Student: The target is an exonuclease domain-containing protein from Verrucomicrobiota, possibly just one domain of it: MRWRVPSAFMNLIIFDLETTGLLPSQHEIIQIAAMKVKNGKWDEGEYFDSYVRPENKIPSFITKLTGITQAQVANAPLPADVLMEFSRFVGQNATLIAHNGIRFDMRFIAEHCKRHGIPVRETSALDSRDFSRKIWGGKGGHGLDAVLGRVGVSSKGVKRHDARVDVQLLAQAVQYMWERLTPSVTNCPVDLSVGVIPALV

The starting binder is a nanobody, numbered sequentially along its chain rather than by an antibody scheme: QVQLVESGGGLVQAGGSLRLSCAASRSLSGFAKMGWYRQAPGKQRELVADILLVGSTNYADSVKGRFTIARDNAKNTAYLQMNSLKPEDTAVYYCNAKPFNFSSPDLWGQGTQVTVSS

A model of the two together, with the target as the first chain:
Amino acid sequence: MRWRVPSAFMNLIIFDLETTGLLPSQHEIIQIAAMKVKNGKWDEGEYFDSYVRPENKIPSFITKLTGITQAQVANAPLPADVLMEFSRFVGQNATLIAHNGIRFDMRFIAEHCKRHGIPVRETSALDSRDFSRKIWGGKGGHGLDAVLGRVGVSSKGVKRHDARVDVQLLAQAVQYMWERLTPSVTNCPVDLSVGVIPALV
Amino acid sequence: QVQLVESGGGLVQAGGSLRLSCAASRSLSGFAKMGWYRQAPGKQRELVADILLVGSTNYADSVKGRFTIARDNAKNTAYLQMNSLKPEDTAVYYCNAKPFNFSSPDLWGQGTQVTVSS
């Protein structure tokens, strides 16, 4: 059974950001990674990955956490270029999914578009933390590591807080939670939110 | 320019084993997915097995339980252990690697022949 979206198959974009801190209004995106789920096939996706050049130096504890060094981002593309390329990767009629993404990842994108004068368009967005809350309940214990443990997706031997790795782990977790929440690929398992990404030119 | 180099093919009797290796000619920071495809004469190329950067695997039904794929991310190398080989496994085996850059095409090796005799 195919995805049930109006007349068109739903394009899902699983994505993750690495940033210089937790505050969208103050901190900067330094990596974007994403995986596109095509035709409901979670294992045949296309991938996006880019470092993003920050204006400010990366704090040392962020380098320790993410492995992203000042040298890696010093010559990276500028935020406007990366965000526009990301929007082109996302395409039209897409739904973006990130873990804690409504409060974090989508806010960072929106703030960077405002900061850099990038025209925006609306897009559908979902928070994979909401999938976890619907399945297991409770207010706490829905971070990515906890969810990976519950769904049985191993992170042994891989570096967490690398957006490339985290996107592949998240995609597997999202697939499990999606399928558990709906018996059909035709229904979205939680309420859609709206976010913004760069307008397509 | 990055090239994929396959090795380990050859002639083997039914019931035997071979191990294929596929390495990138230059180090790349991670491939999103590496895999093996095969093509027998007069047939379409088919997926045999693939493995994600994070180690999750996928196998064609015809090889499940007999073949094992593994990945060494530090070397950007994939391995295919083929056990309990059958004449039906006779084909040219191609290594494939999918970069994280969506504007870059998949990489393909030149292929290595596996021949399984009765």
């Amino acid at each position: 059974m195919r995805w049930r979206v109006p007349s068109a198959f739903m394009n899902l974009i699983i994505f993750d950001l690495e940033t210089t801190g937790l505050l969208p209004s103050q901190h900067e995106i330094i990596q974007i990674a994403a995986m596109k789920v095509k035709n409901g096939k979670w294992d045949e996706g296309e991938y996006f990955d880019s470092y993003v050049r920050p204006e400010n130096k990366i704090p040392s504890f962020i380098t320790k956490l993410t492995g992203i060094t000042q040298a890696q981002v010093a010559n990276a593309p500028l935020p406007a270029d990366v965000l526009m390329e990301f929007s082109r990767f996302v395409g039209q009629n897409a739904t973006l999914i990130a873990h804690n993404g409504i409060r974090f990842d989508m806010r960072f994108i929106a703030e960077h578009c405002k900061r850099h004068g990038i025209p925006v368009r609306e897009t559908s967005a979902l928070d994979s933390r909401d999938f976890s809350r619907k399945i297991w309940g409770g207010k706490g214990g829905h971070g990515l590591d906890a969810v990976l443990g519950r769904v049985g997706v191993s992170s042994k031997g891989v570096k967490r807080h690398d957006a490339r790795v985290d996107v592949q782990l998240l995609a597997q977790a999202v697939q499990y939670m999606w399928e558990r929440l709906t018996p059909s690929v035709t229904n979205c398992p939680v309420d859609l939110s709206v976010g913004v990404i760069p307008a397509l030119v | 320019q990055v090239q994929l180099v396959e090795s380990g093919g050859g002639l083997v009797q039914a019931g035997g084993s071979l191990r294929l290796s596929c390495a990138a000619s230059r180090s790349l920071s991670g491939f999103a997915k590496m895999g093996w495809y095969r093509q027998a004469p007069g047939k379409q190329r088919e997926l045999v097995a693939d493995i994600l950067l994070v180690g999750s695997t996928n196998y064609a039904d015809s090889v499940k339980g007999r073949f094992t794929i593994a990945r060494d991310n530090a070397k950007n190398t994939a391995y295919l252990q083929m056990n309990s080989l059958k004449p039906e496994d006779t084909a040219v085996y191609y290594c494939n690697a999918k970069p994280f850059n969506f504007s870059s095409p998949d990489l393909w090796g030149q292929g290595t022949q596996v021949t399984v005799s009765s």

Where does it sit?

Tutor: Across the target's strand from Glu46 to Asp49, the loop before it, and nearby helices, one running from Arg164 to Gln172. All structures and binding effects here are predictions and may be mistaken.

Student: What happens with L52S+L53F in the nanobody's CDR2?

Tutor: This mutant is predicted to be strongly deleterious. In the baseline, our best design so far, Leu52 rests against the target's Gln168 and the backbone of Leu53 hydrogen-bonds to it. The mutant has no reliable placement. Serine may be too small to cover Gln168, but neither swap is isolated.

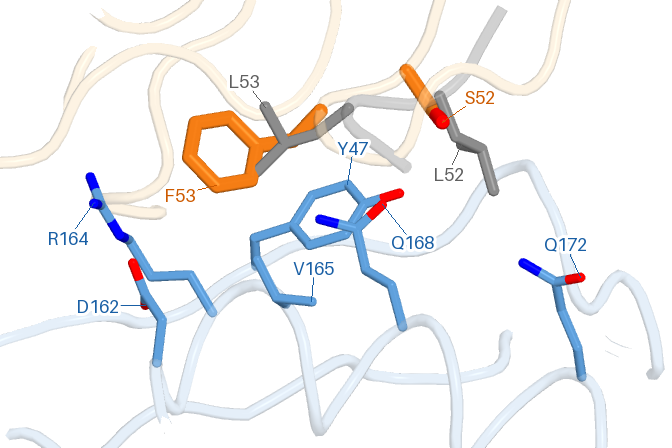
L52S+L53F near the target's Arg164, Val165 and Gln168, with old side chains gray, new ones orange and target residues blue. The close-ups each come from a single predicted structure, whose polar contacts are dashed; the text goes by what most predictions agree on, which may be fewer bonds.

Student: And A32G+L52Y?

Tutor: It comes out far behind in the prediction, with no dependable pose. Ala32 in CDR1 lies against the target's Tyr47 and bonds to Gln168 through its backbone. Glycine removes the methyl group and adds flexibility, while tyrosine may crowd Leu52's spot.

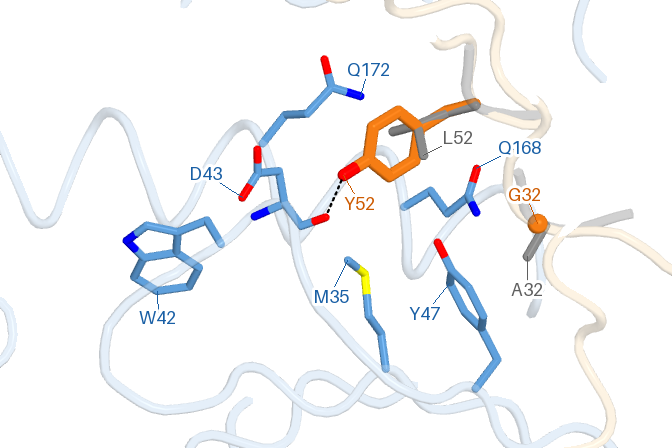
A32G+L52Y beside the target's Tyr47 and Gln168.

Student: What about V54Y+P99K?

Tutor: The predicted effect is severely deleterious, and the binding position becomes uncertain. Val54 nestles among the target's Val158, Val165, Gln168 and Leu169, whereas Pro99 in CDR3 only grazes Tyr47. I suspect tyrosine overfills that largely hydrophobic patch, though losing proline's stiffness could matter too.

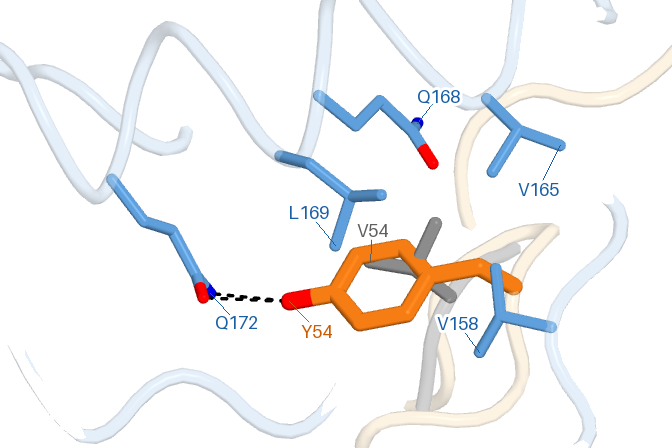
V54Y among the target's Val158, Val165, Gln168 and Leu169.

Student: How does K33S+L53W+N58K fare?

Tutor: It falls well behind in the prediction and cannot be placed convincingly. Lys33 hydrogen-bonds to the backbone of the target's Asp43, which Asn58 brushes. Serine probably cannot reach as far, and tryptophan adds bulk where Leu53 bonds to Gln168, but the blame cannot be divided.

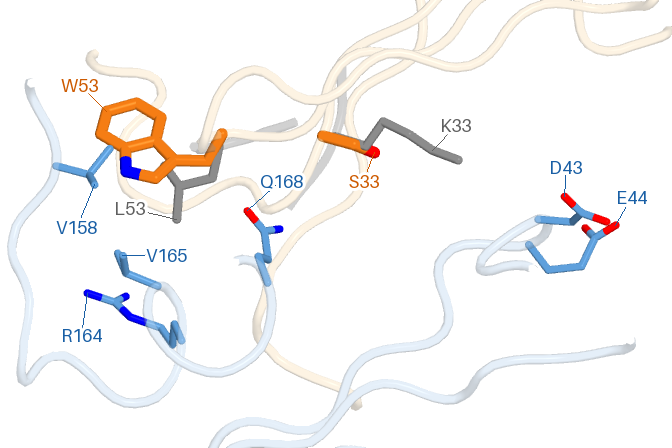
K33S and L53W with the target's Asp43, Val165 and Gln168.

Student: And L53F+S56L?

Tutor: That is predicted to be deleterious. Phe53 keeps the backbone bond to the target's Gln168 and adds contact with Val165, while Phe100 gains a backbone bond to Asp49. But Leu56 merely leans on the target's Gln172, where serine makes a hydrogen bond. Losing that polar partner may outweigh the gains.

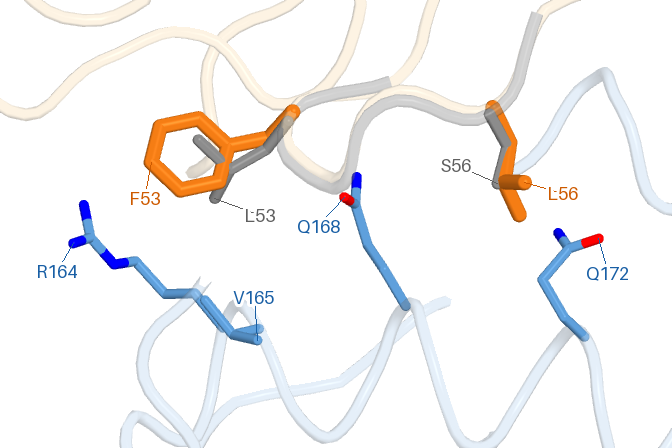
L53F+S56L beside the target's Val165, Gln168 and Gln172.

Student: What does F102Y+S103K do in CDR3?

Tutor: It is predicted to be beneficial, and becomes the baseline. Like phenylalanine, Tyr102 pairs its backbone with the target's Tyr47 and sets its ring against Phe48 and Phe89. Ser103 has no lasting contact, but Lys103 forms a salt bridge with the target's Glu85. That charge pair is the likelier explanation, although the swaps arrive together.

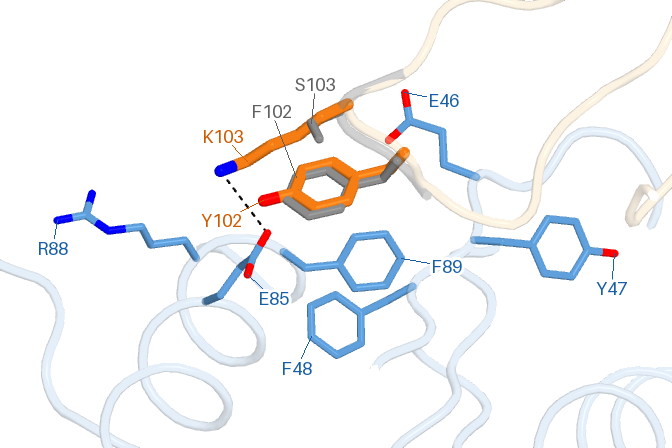
F102Y+S103K with the target's Tyr47, Phe48, Glu85 and Phe89.

Student: On that baseline, what about L52S+Y102R?

Tutor: The prediction puts it far behind, without a trustworthy pose. Serine again shrinks the side chain against the target's Gln168, and arginine brings charge where a ring meets Phe48 and Phe89. Either could be costly.

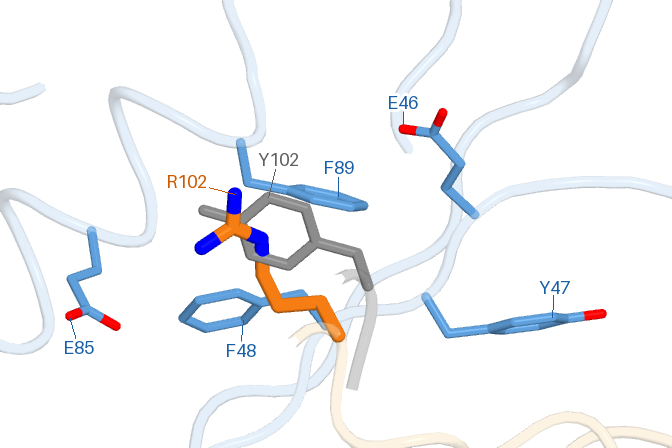
Y102R near the target's Tyr47, Phe48 and Phe89.

Student: And V54Y+Y102I?

Tutor: This is predicted to be highly deleterious, with no clear docking position. Isoleucine is hydrophobic but lacks a flat ring for the target's Phe48 and Phe89. Tyr54 appears in another large setback, which fits crowding near the target's Val165 without proving it.

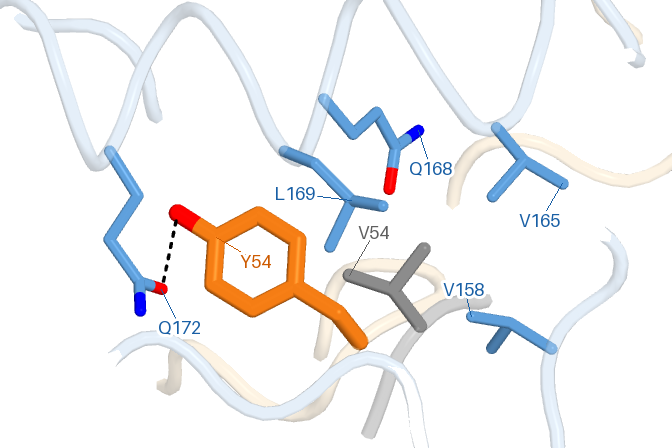
V54Y facing the target's Val158, Val165 and Leu169.

Student: How about S56T+P99W?

Tutor: It comes out ahead in the prediction, so both swaps carry forward. Thr56 keeps the hydrogen bond to the target's Gln172 and also packs against it, plausibly through its extra methyl group. Trp99, like proline, only skims the target's Tyr47, but neighbouring Phe100 now reaches Gln168, so an indirect contribution is possible.

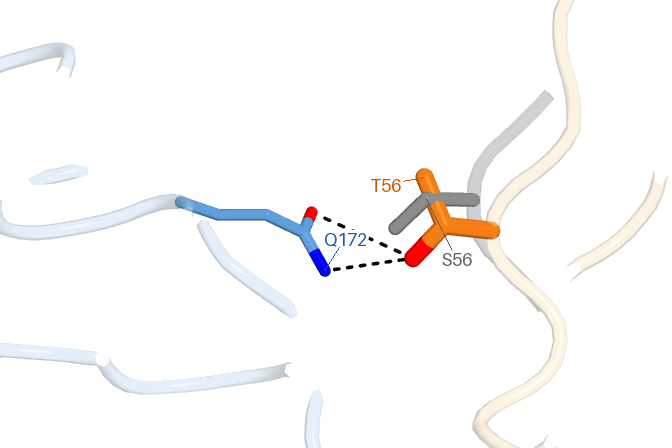
S56T beside the target's Gln172.

Student: What happens with S29K+F100N?

Tutor: A strongly deleterious effect is predicted. Phe100 spans the target's Tyr47, Asp49, Arg164 and Gln168. Asparagine keeps the backbone bond to Asp49 but packs only against Arg164, suggesting it is too small for this surface. In CDR1, Lys29 loses serine's backbone bond to Arg164 and brings a like charge near it.

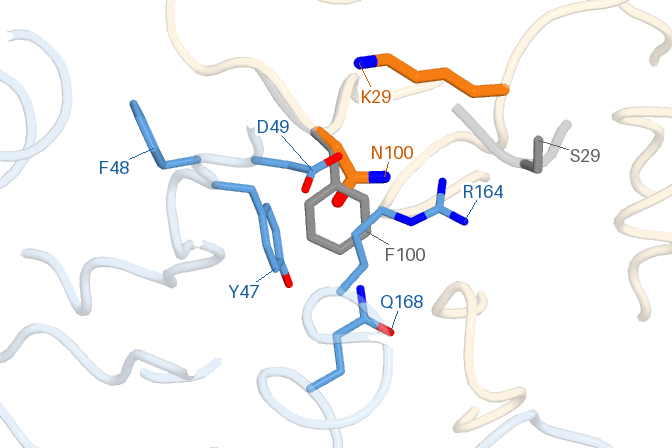
S29K+F100N with the target's Tyr47, Asp49, Arg164 and Gln168.

Student: And G30D+L53A+F100W?

Tutor: This mutant is predicted to be beneficial and is the new baseline. Trp100 retains phenylalanine's contacts and adds a backbone bond to the target's Phe48, while Asn101 gains a hydrogen bond to the backbone of Asp49. Ala53 still bonds to the target's Gln168, which needs only its backbone. Asp30 has no stable contact, where glycine grazes the target's Arg164, and Ser29 loses its bond there. Closer pairing along the strand may explain the gain, but no swap is isolated.

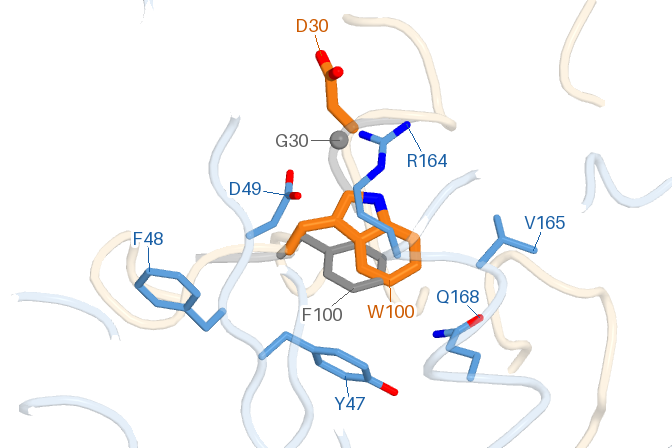
G30D and F100W near the target's Tyr47, Phe48, Asp49 and Arg164.

Student: What about A53Q+W100Y?

Tutor: It comes out behind in the prediction. Gln53 simply keeps the backbone bond to the target's Gln168. Tyr100 hydrogen-bonds to Gln168 but stops packing against it and Asp49, and Asn101 loses its bond to Asp49. Tyr102 gains a hydrogen bond to the target's Glu85, yet broad coverage by tryptophan seems to be worth more.

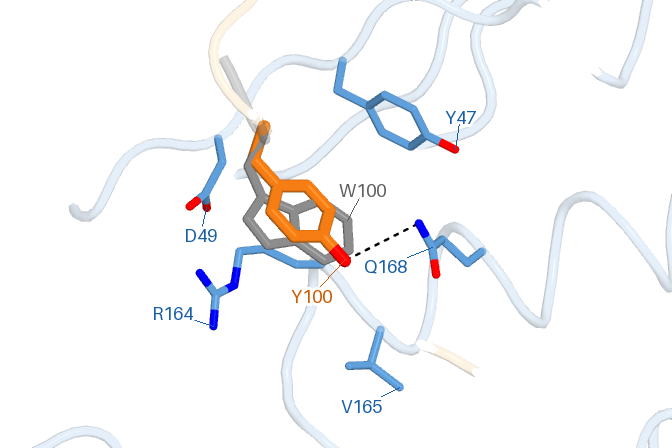
W100Y with the target's Tyr47, Asp49, Arg164 and Gln168.

Student: And K33P+Y102F?

Tutor: In the prediction it trails badly and has no settled pose. Phe102 already sits against the target's Phe48 and Phe89 in the starting design, so suspicion falls on proline. It cannot replace lysine's hydrogen bond to the target's Asp43 and may distort the nanobody's backbone.

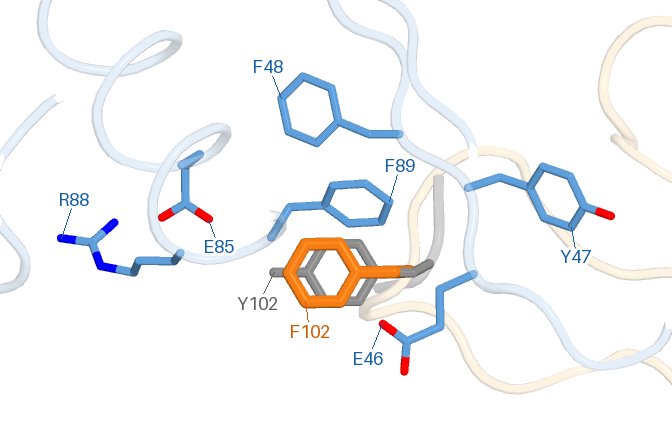
Y102F beside the target's Phe48, Glu85 and Phe89.

Student: How does W100F+N101S+K103Y turn out?

Tutor: It is predicted to be heavily deleterious. Phe100 loses the backbone bonds to the target's Phe48 and Asp49, and Ser101 loses asparagine's bond to Asp49. Tyr103 touches and hydrogen-bonds to the target's Glu85, but the salt bridge is gone. New links from Ser29 and Asp30 to the target's Arg164 apparently cannot offset this loosening of CDR3.

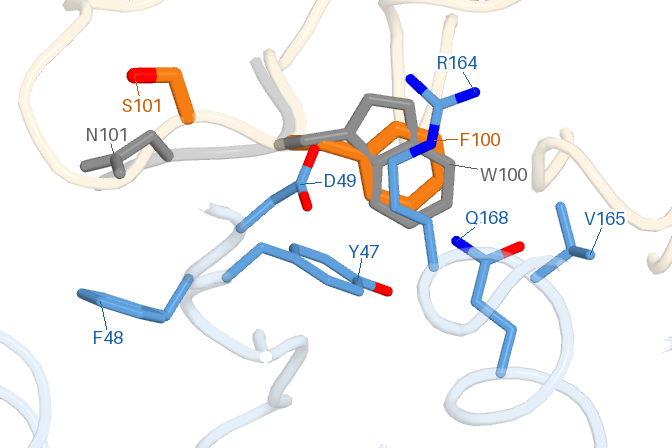
W100F and N101S along the target's Tyr47, Phe48 and Asp49.

Student: What about S29Q+Y102K?

Tutor: It lands far behind in the prediction. Gln29, like serine, hardly meets the target's Arg164. Lys102 keeps the backbone bond to the target's Tyr47 but leaves Phe48 and Phe89 for Glu46, close to the like-charged Lys36. Trp100 also loses its backbone bond to Asp49. Lost aromatic packing and charge repulsion are plausible causes.

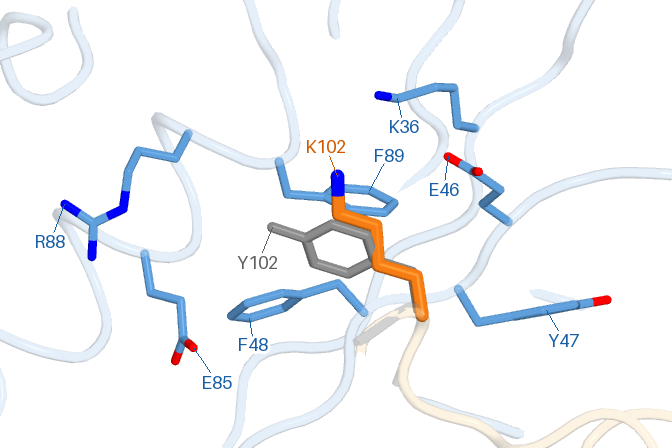
Y102K among the target's Lys36, Glu46, Phe48 and Phe89.

Student: And A53E+N58L?

Tutor: The pair is predicted to be strongly deleterious. Glu53 keeps its backbone bond to the target's Gln168 and adds a salt bridge to Arg164, while Ser29 and Tyr102 gain bonds to Arg164 and Glu85, respectively. However, Leu58 only rests on the target's Asp43, to which Asn58 hydrogen-bonds in this baseline, and Asn101 loses its bond to Asp49. Those losses may matter, but the contacts do not fully explain so large a drop.

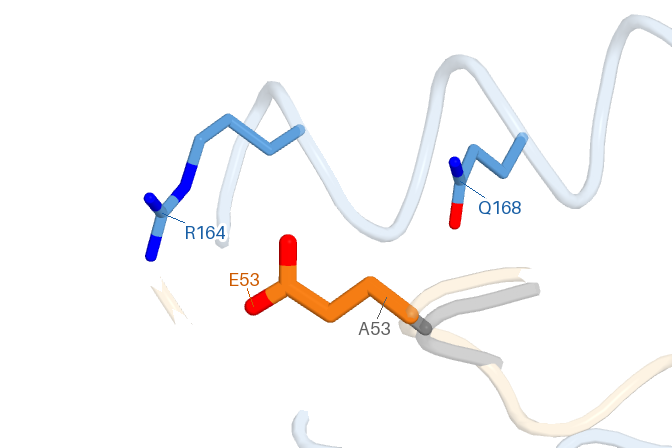
A53E near the target's Arg164 and Gln168.

Student: Which design is best overall?

Tutor: The one carrying G30D+L53A+S56T+P99W+F100W+F102Y+S103K, which comes out far ahead of the start in the prediction, with a confidently modelled interface: QVQLVESGGGLVQAGGSLRLSCAASRSLSDFAKMGWYRQAPGKQRELVADILAVGTTNYADSVKGRFTIARDNAKNTAYLQMNSLKPEDTAVYYCNAKWWNYKSPDLWGQGTQVTVSS

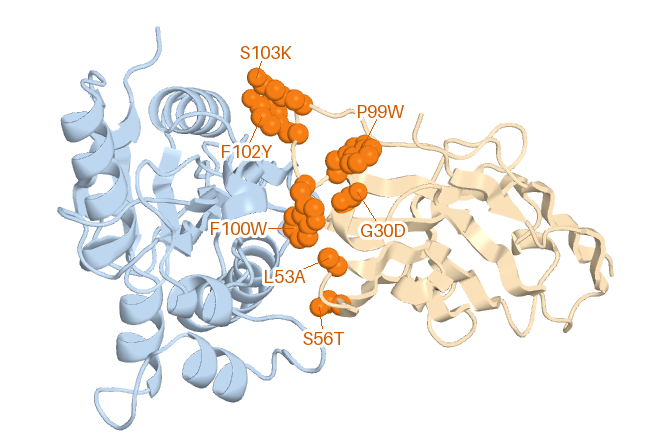
The whole final complex, with the target pale blue, the binder pale orange and side chains that differ from the start as orange spheres.

Student: So what does this target want from a binder?

Tutor: The predictions favor a CDR3 that pairs with the target's strand from Tyr47 to Asp49. That means a broad ring at binder position 100, preferably tryptophan, asparagine at 101, an aromatic at 102 against the target's Phe48 and Phe89, and lysine at 103 for its Glu85.

Along the target's helix from Arg164 to Gln172, they favor compact side chains on the binder: Ala32, Leu52 and Ala53 around the target's Gln168, Val54 in the hydrophobic patch, and a small hydroxyl-bearing residue such as Thr56 for Gln172. The binder's Lys33 and Asn58 supply hydrogen bonds to the target's Asp43.

Since every mutant combines swaps, these preferences are inferences. The predictions argue against bulk at binder position 54, a small side chain at 100, positive charge at 102, and leucine in place of the hydrogen-bonding residues at 56 and 58. An extra salt bridge to the target's Arg164 is no guarantee of a predicted gain.